Side-chain requirements of a nanobody directed at a bacterial integrase SAM-like domain protein

The target was a bacterial protein containing an integrase SAM-like N-terminal domain. Its site combined helices and loops, with tryptophans lying among charged side chains.

Target sequence: MSENRSRTSEDFRAWVPDFDDWPRSWMGLSEDLAYGRRLLPYFSDFLQALHAEGMSRKTFTQYRDNLWLLGGTIIRNVSLYEEYQDDPLEKLIESVANDGNLPEHFDRMSQAELRAFERMCRRFENFFGHRPGNREGQSC

Starting nanobody: QLQLVESGGGLVQAGGSMRLSCAASGSISGFPMGWHRQAPGKQRELVAAIYSSITLYDDSVKGRFTISRDNTKNTVYLQMNSLKVEDTAVYYCARLFGYSGSADYWGQGTQVTVSS

Structure prediction before any mutation:
């Protein structure tokens, strides 16, 4: 059988074999599971784009780990303080915007770890800001 | 069912060191793992957690305790240095959810006693 890595929209999954488990790994309440699954399509689009850039697996893993951390932070905040959105896109953009949206829960992180998280957030924000559907800015 | 078995506990003098191990019966790859502790009469509290390259510590142990994992051995470790009497507790290994302190699998626990 030939390798199929370059032909699928989800070939990043070879580098993130646990991706479908992320909602379970984030959840605190049963309702968190469904909301966490709504994040996955956005996360898969981002991870696939990063994988397609041809970065090293080490560099990709730094983005992957920080994206997982972002997802967990969002789940915790929404579960505790907000309502579950049917489409979490606006919450995702809000959570990575304005360099100052670092998770306060992780004040125990080193400066290097915080910079790596911040870098992932900027890449994520730029990715969604430059997607054709997101860039149109469709308003009423 | 995943089973988690702690070992390495015992009696140690204040200022001493101890290393706990948690052997898992199945794969723990891709899941956050953690150590909780429960002192007599107190609630069980998260002490340290690890996911891939990300670690988290309770403020009371930061700088003294180090969590690590060896996925090839399905084992999680807690290195405890500069131990204090207030570190006396039963220590539990757990598979975690998003660092909230919740877990879906727990070990049986190992006693750590720090004498002055």

Every structure and effect described here came from computational prediction, not measurement. Numbering is sequential along each chain and follows no antibody scheme. All swaps were made in the binder, on the best design so far, called the current lead.

1. In CDR2, Tyr51 to Trp was paired with Asp58 to Leu. Tyr51 had hydrogen-bonded to target Asp18 and rested against Trp68, while Asp58 grazed target Arg108. Predicted binding showed a large loss relative to the current lead. No reliable pose emerged, perhaps because the bulkier indole could not reproduce the tyrosine's hydrogen bond.

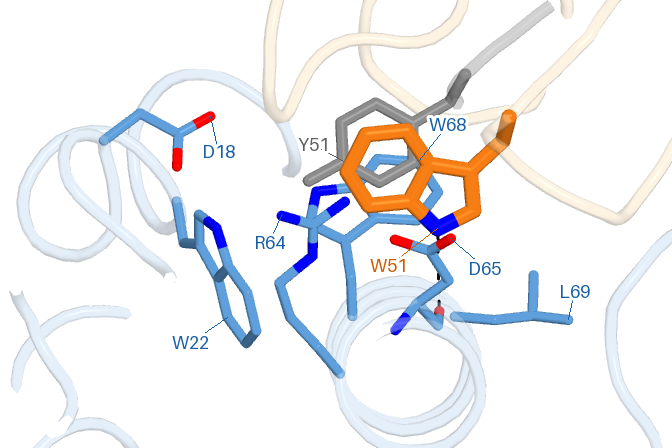
Tyr51 to Trp (old side chain gray, new orange) beside target Asp18, Trp22 and Trp68 (blue). Dashes in these pictures mark polar contacts in a single prediction; the description keeps to bonds found in a majority of the models.

2. Tyr51 to His came with Ser53 to Gly, replacing a serine that had bonded to target Asp65 through both backbone and side chain. Modelled binding was far lower. The binder could not be placed with confidence; removing two bonding hydroxyls was a plausible cause.

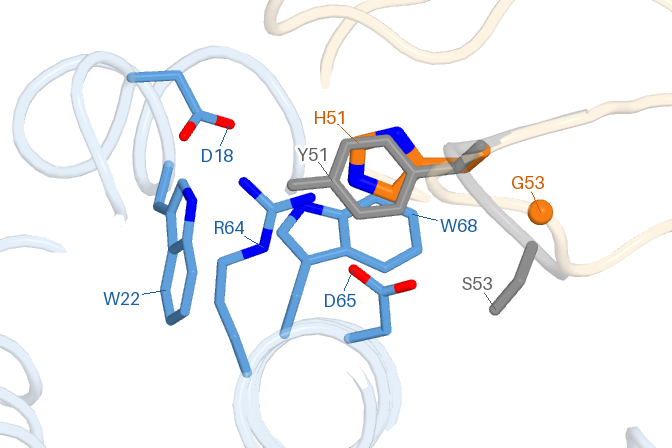
Tyr51 to His and Ser53 to Gly, overlaid on the earlier pose, with target Asp18 and Asp65.

3. Ser52 to Thr and Ser53 to Thr altered both serines bonded to target Asp65, the first of which also reached target Arg64. The predicted grip loosened. The new contacts were uncertain, but since both hydroxyls remained, crowding by an added methyl group may have been responsible.

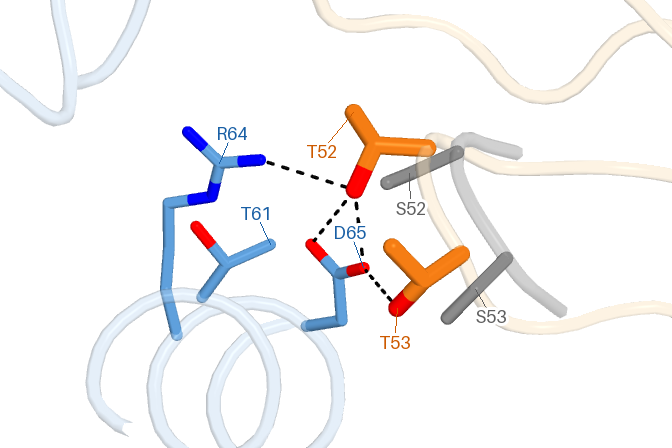
Ser52 to Thr and Ser53 to Thr near target Arg64 and Asp65.

4. This round combined Tyr51 to Lys, Ser52 to Gln, Phe97 to Tyr and Tyr99 to Val. In CDR3, Phe97 had lain against target Met27, and Tyr99 against target Trp68. The variant was expected to underperform the current lead badly. With no dependable pose, no single swap could be blamed.

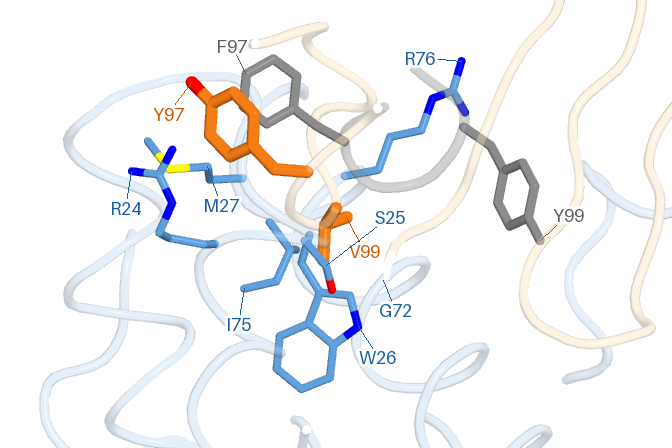
Tyr99 to Val and Phe97 to Tyr, overlaid on the earlier pose, with target Trp26 and Met27.

5. Tyr51 to Trp was tried with Leu56 to Ile, at a CDR2 position that had brushed target His105 and Arg108. The computed result was a large loss of binding. The pose was unresolved, and suspicion fell on the tryptophan shared with round 1.

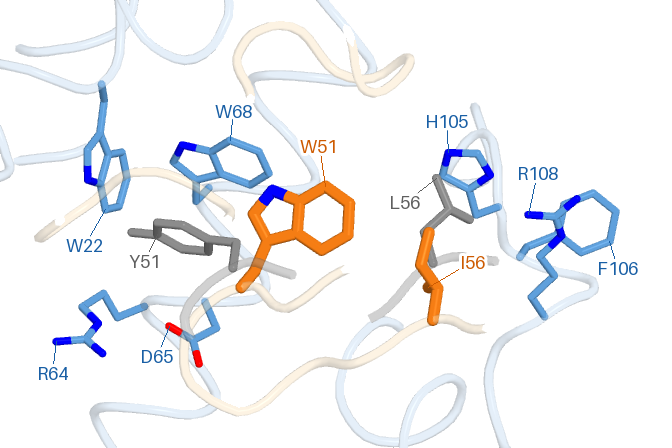
Tyr51 to Trp and Leu56 to Ile with target Trp68, His105 and Arg108.

6. Ser53 to Gly accompanied Phe97 to Gly, Gly98 to Phe and Tyr99 to Phe. Gly98 had bonded, backbone to backbone, with target Ser25. Predicted binding was much lower. No clear arrangement was found, possibly because the new glycines removed contacts and made both loops more flexible.

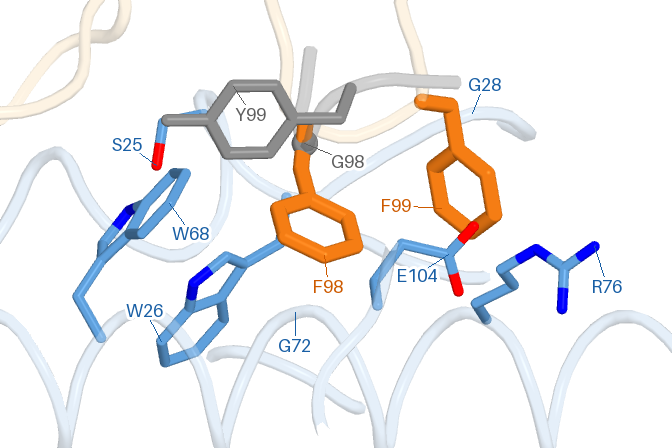
Tyr99 to Phe and Gly98 to Phe near target Ser25, Trp26 and Trp68.

7. Leu96 to Thr and Gly98 to Phe changed two CDR3 neighbours of target Ser25, which the leucine had only skimmed. The modelled grip tightened greatly, and this variant replaced the starting design as the current lead. In a shifted pose, binder Phe98 and Ile54 settled against target Trp68 as Pro32 left it, and Thr96 made no lasting contact. Covering the tryptophan with an aromatic ring probably helped, although neither swap was tested alone.

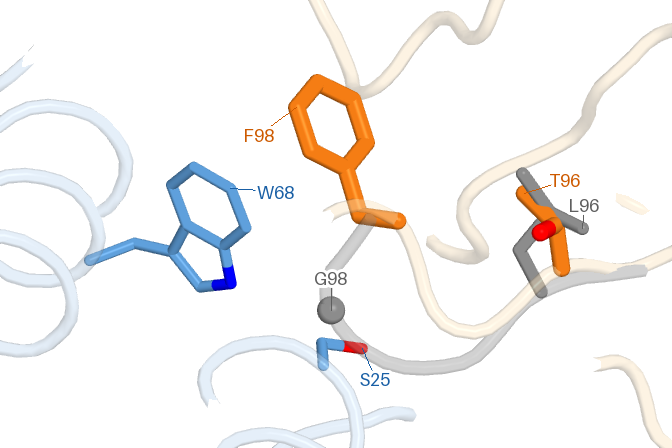
Gly98 to Phe and Leu96 to Thr, with the old binder superposed, near target Ser25 and Trp68.

8. Ser53 to Asp was paired with Tyr99 to Leu. Ser53 now only grazed target Asp65, whereas Tyr99 bonded to the backbone of target Ser25 and contacted Trp26, Trp68 and His105. The variant was predicted to underperform the current lead. Leu99 met target Trp26, Ile75 and Arg76, while Asp53 lay close to target Asp65, suggesting repulsion between the carboxylates.

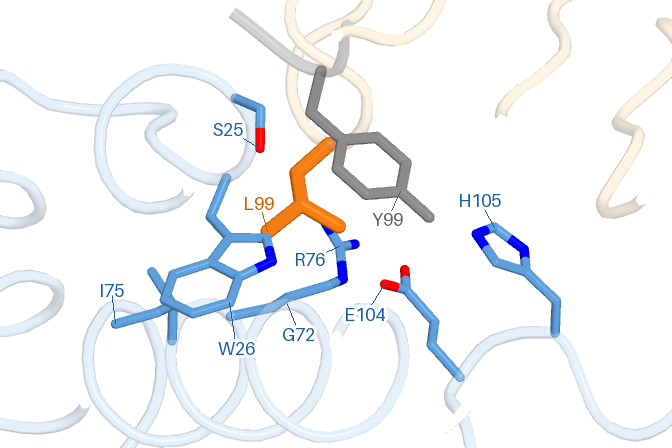
Tyr99 to Leu among target Trp26, Ile75 and Arg76.

9. Ile54 to Asp and Tyr99 to Glu put acids at two positions touching target Trp68, the isoleucine having also covered target Leu69. Computed binding suffered a large loss. No trustworthy pose remained, consistent with the cost of burying charges against a hydrophobic surface.

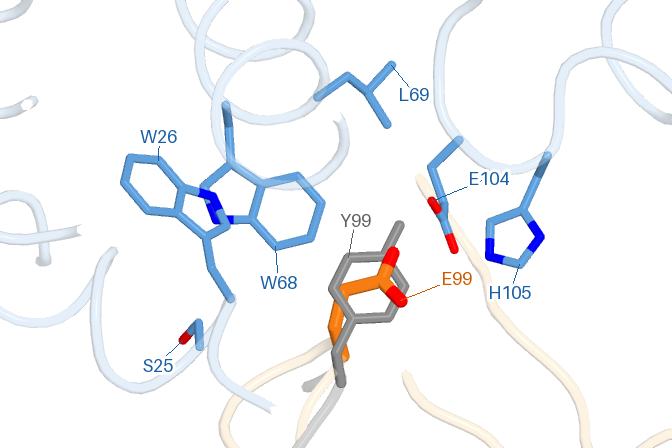
Tyr99 to Glu, overlaid on the earlier pose, with target Trp26, Trp68 and His105.

10. Ser53 to Gly was combined with Phe97 to Trp, where the phenylalanine had leaned on target Asp21 and Arg24. Predicted binding was far lower. Gly53 made a backbone hydrogen bond to target Asp65, and Trp97 lay against target Ser25, Trp26 and Met27. These contacts did not explain the decline.

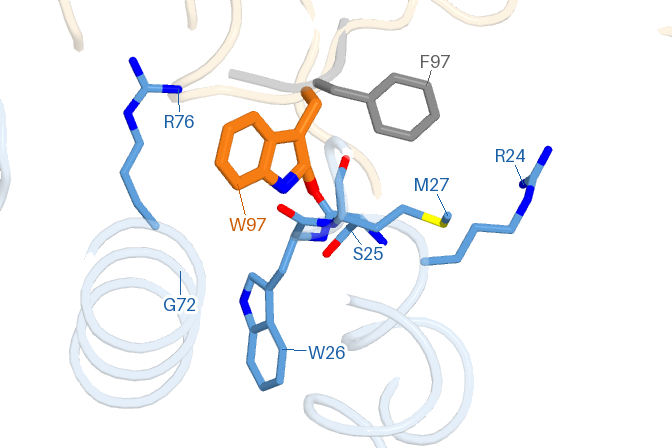
Phe97 to Trp, with the old binder superposed, near target Ser25, Trp26 and Met27.

11. The swaps were Gly30 to Ala in CDR1, Tyr51 to Asn, Ile54 to Leu and Phe97 to Tyr. Gly30 had skimmed target Pro17 and Asp18, and Tyr51 had bonded to target Asp18 and Trp22. The predicted grip loosened sharply. The pose was indeterminate; asparagine may have been too short to replace tyrosine, though its effect was not isolated.

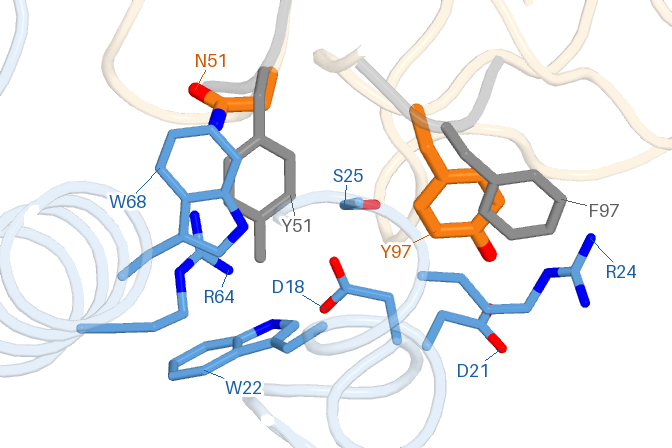
Phe97 to Tyr and Tyr51 to Asn, overlaid on the earlier pose, with target Asp18, Trp22 and Arg24.

12. Pro32 to Ile in CDR1 came with Ser52 to Lys. The proline had lightly touched target Asp18 and Ser25, and the serine had bonded to target Arg64 and Asp65. The variant was expected to bind far less well than the current lead. It had no reliable pose, and a long, positive lysine plausibly fitted poorly beside that arginine.

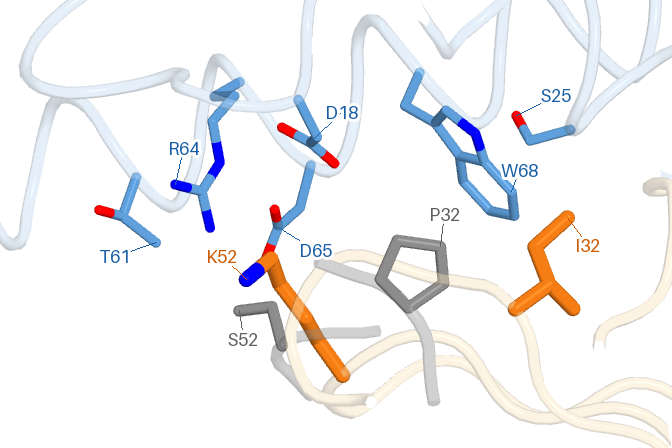
Ser52 to Lys and Pro32 to Ile with target Ser25, Arg64 and Asp65.

13. This round joined Ser53 to Thr, Leu56 to Ile, Tyr99 to Leu and Asp104 to Val. Ser53 and Leu56 had marginal contact with target Asp65 and His105 respectively, Tyr99 lay against target Trp26, Trp68 and His105, and binder Asp104 had no stable partner. The result was a predicted gain in binding, and all four swaps were carried forward. The pose shifted: Thr53 bonded to target Asp65 through backbone and hydroxyl, Ile56 pressed on His105, Leu99 stayed on Trp68, and Val104 remained unengaged. Binder Phe31 also reached target Arg24 and Ser25, and Pro32 regained Trp68, so the benefit may have been spread across the loops.

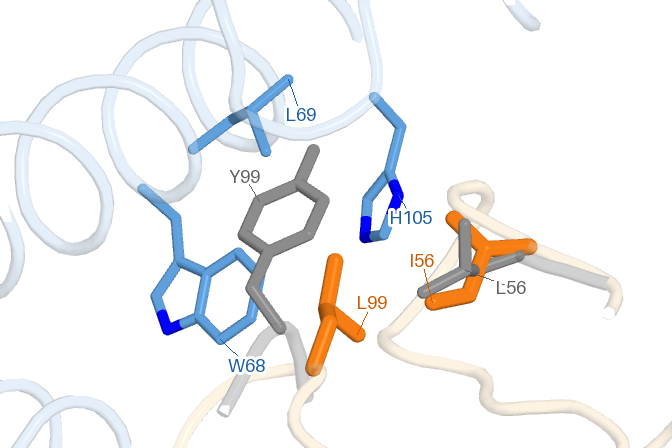
Tyr99 to Leu and Leu56 to Ile, with the old binder superposed, near target Trp68 and His105.

14. Ser52 to Arg was paired with Phe98 to Tyr. The serine had bonded to target Asp65, and the ring had nestled among target Trp26, Trp68, Leu69, Gly72, Thr73 and Arg76. Modelled binding was much lower. Tyr98 added hydrogen bonds to target Leu69 and Thr73, and Arg52 formed a salt bridge with target Asp18 but sat close to Arg64. Binder Tyr51 lost its bonds to Asp18 and Arg64, which, with repulsion between the arginines, may have outweighed the additions.

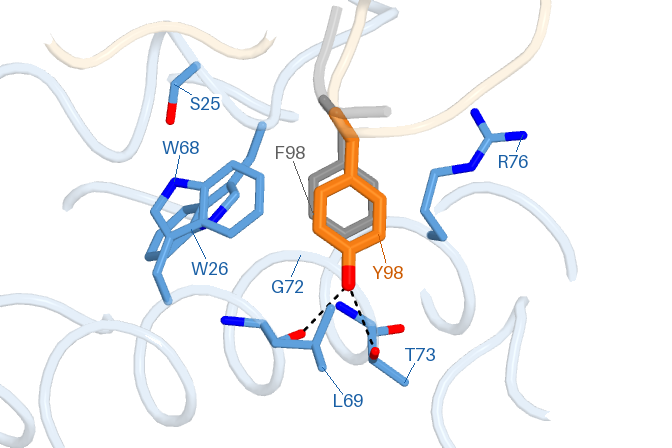
Phe98 to Tyr among target Trp26, Trp68, Leu69 and Thr73.

15. Tyr51 to Phe, Thr53 to Asn, Phe97 to Tyr and Leu99 to Met were made together. Tyr51 had bonded to target Asp18, Trp22 and Arg64, and Thr53 to Asp65; Phe97 had covered target Met27 and Gly28, and Leu99 had touched Trp68. The computed grip loosened severely. No pose was convincing, and disrupted CDR2 hydrogen bonding was one possible cause.

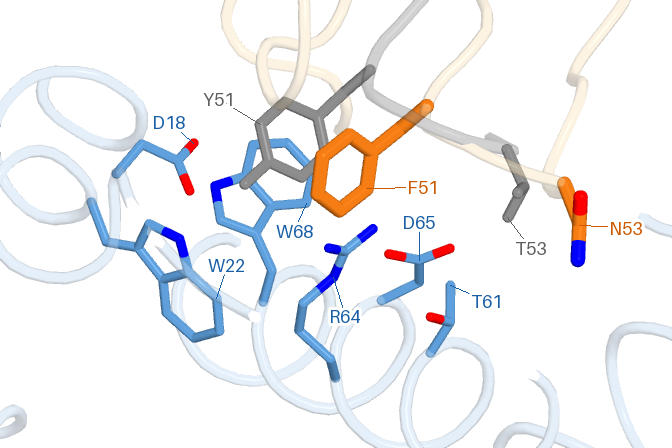
Tyr51 to Phe and Thr53 to Asn with target Asp18, Trp22 and Asp65.

16. Tyr51 to Phe and Ser52 to Tyr in effect moved the phenol that bonded to target Asp18 and Trp22 one position along, replacing a partner of Asp65. The variant was predicted to underperform the current lead. Phe51 kept only its contact with target Trp68, while Tyr52 took over the bonds to Asp18 and Trp22 but made none to Asp65, suggesting incomplete compensation.

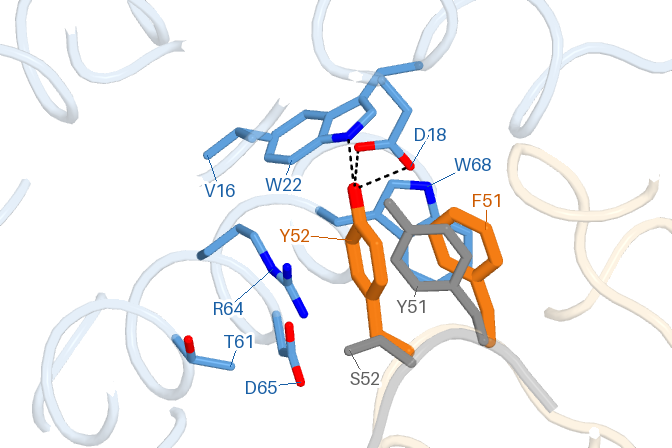
Ser52 to Tyr and Tyr51 to Phe near target Asp18, Trp22 and Trp68.

17. Thr96 to Leu restored the original residue alongside Gly101 to Asp. The threonine had just brushed target Ser25, and the glycine had no persistent contact. Predicted binding showed a gain, and both swaps were kept. Neither new residue steadily engaged the target, although binder Ser52 regained its bond to target Arg64 as Tyr51 ceased to rest on that arginine. The contacts offered no clear explanation; an indirect effect on CDR3 shape was possible.

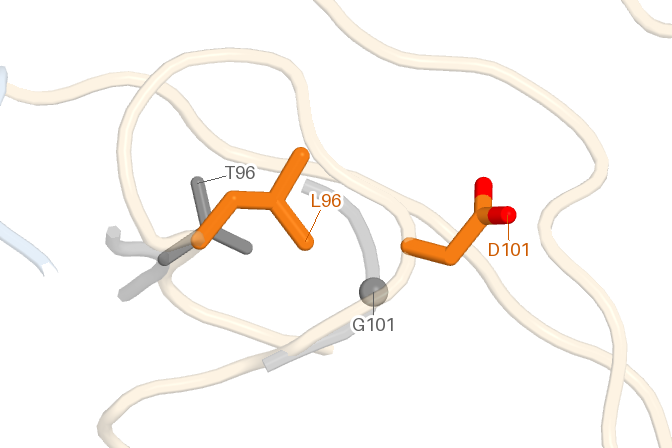
Thr96 to Leu and Gly101 to Asp, with no target residue near enough to draw.

The round 17 design was the best overall, with a confidently modelled interface and far better predicted binding than the start. It carried Ser53 to Thr, Leu56 to Ile, Gly98 to Phe, Tyr99 to Leu, Gly101 to Asp and Asp104 to Val.

Final nanobody: QLQLVESGGGLVQAGGSMRLSCAASGSISGFPMGWHRQAPGKQRELVAAIYSTITIYDDSVKGRFTISRDNTKNTVYLQMNSLKVEDTAVYYCARLFFLSDSAVYWGQGTQVTVSS

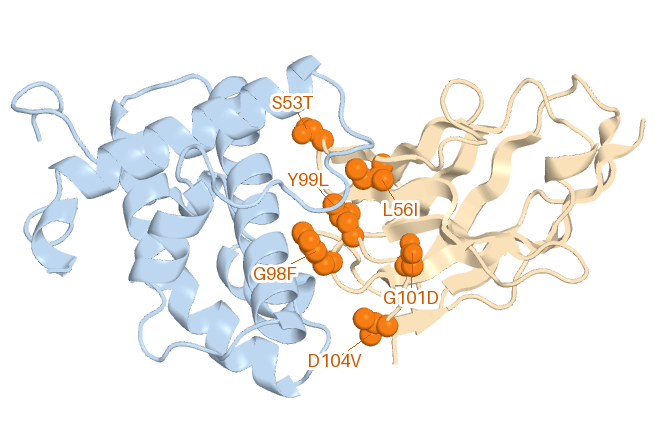
The final complex, with the target pale blue, the binder pale orange and side chains differing from the start as orange spheres.

The predictions favored a binder that surrounded target Trp68 with nonpolar surface from Pro32, Tyr51, Ile54, Phe98 and Leu99, with the Phe98 ring also reaching target Trp26 and Leu69. Further hydrophobic contacts came from Phe31 against target Asp21, Arg24 and Ser25, Ile56 against His105 and Arg108, and Phe97 against Met27. In CDR2, the predictions favored tyrosine at 51, bonding to target Asp18 and Trp22, serine at 52, bonding to Arg64 and Asp65, and a small hydroxyl side chain at 53 for Asp65. Although swaps were never tested singly, the modelled losses argued against replacing Tyr51 or Phe97, enlarging Ser52, placing glycine at 53, or introducing acids beside target Asp65 or Trp68.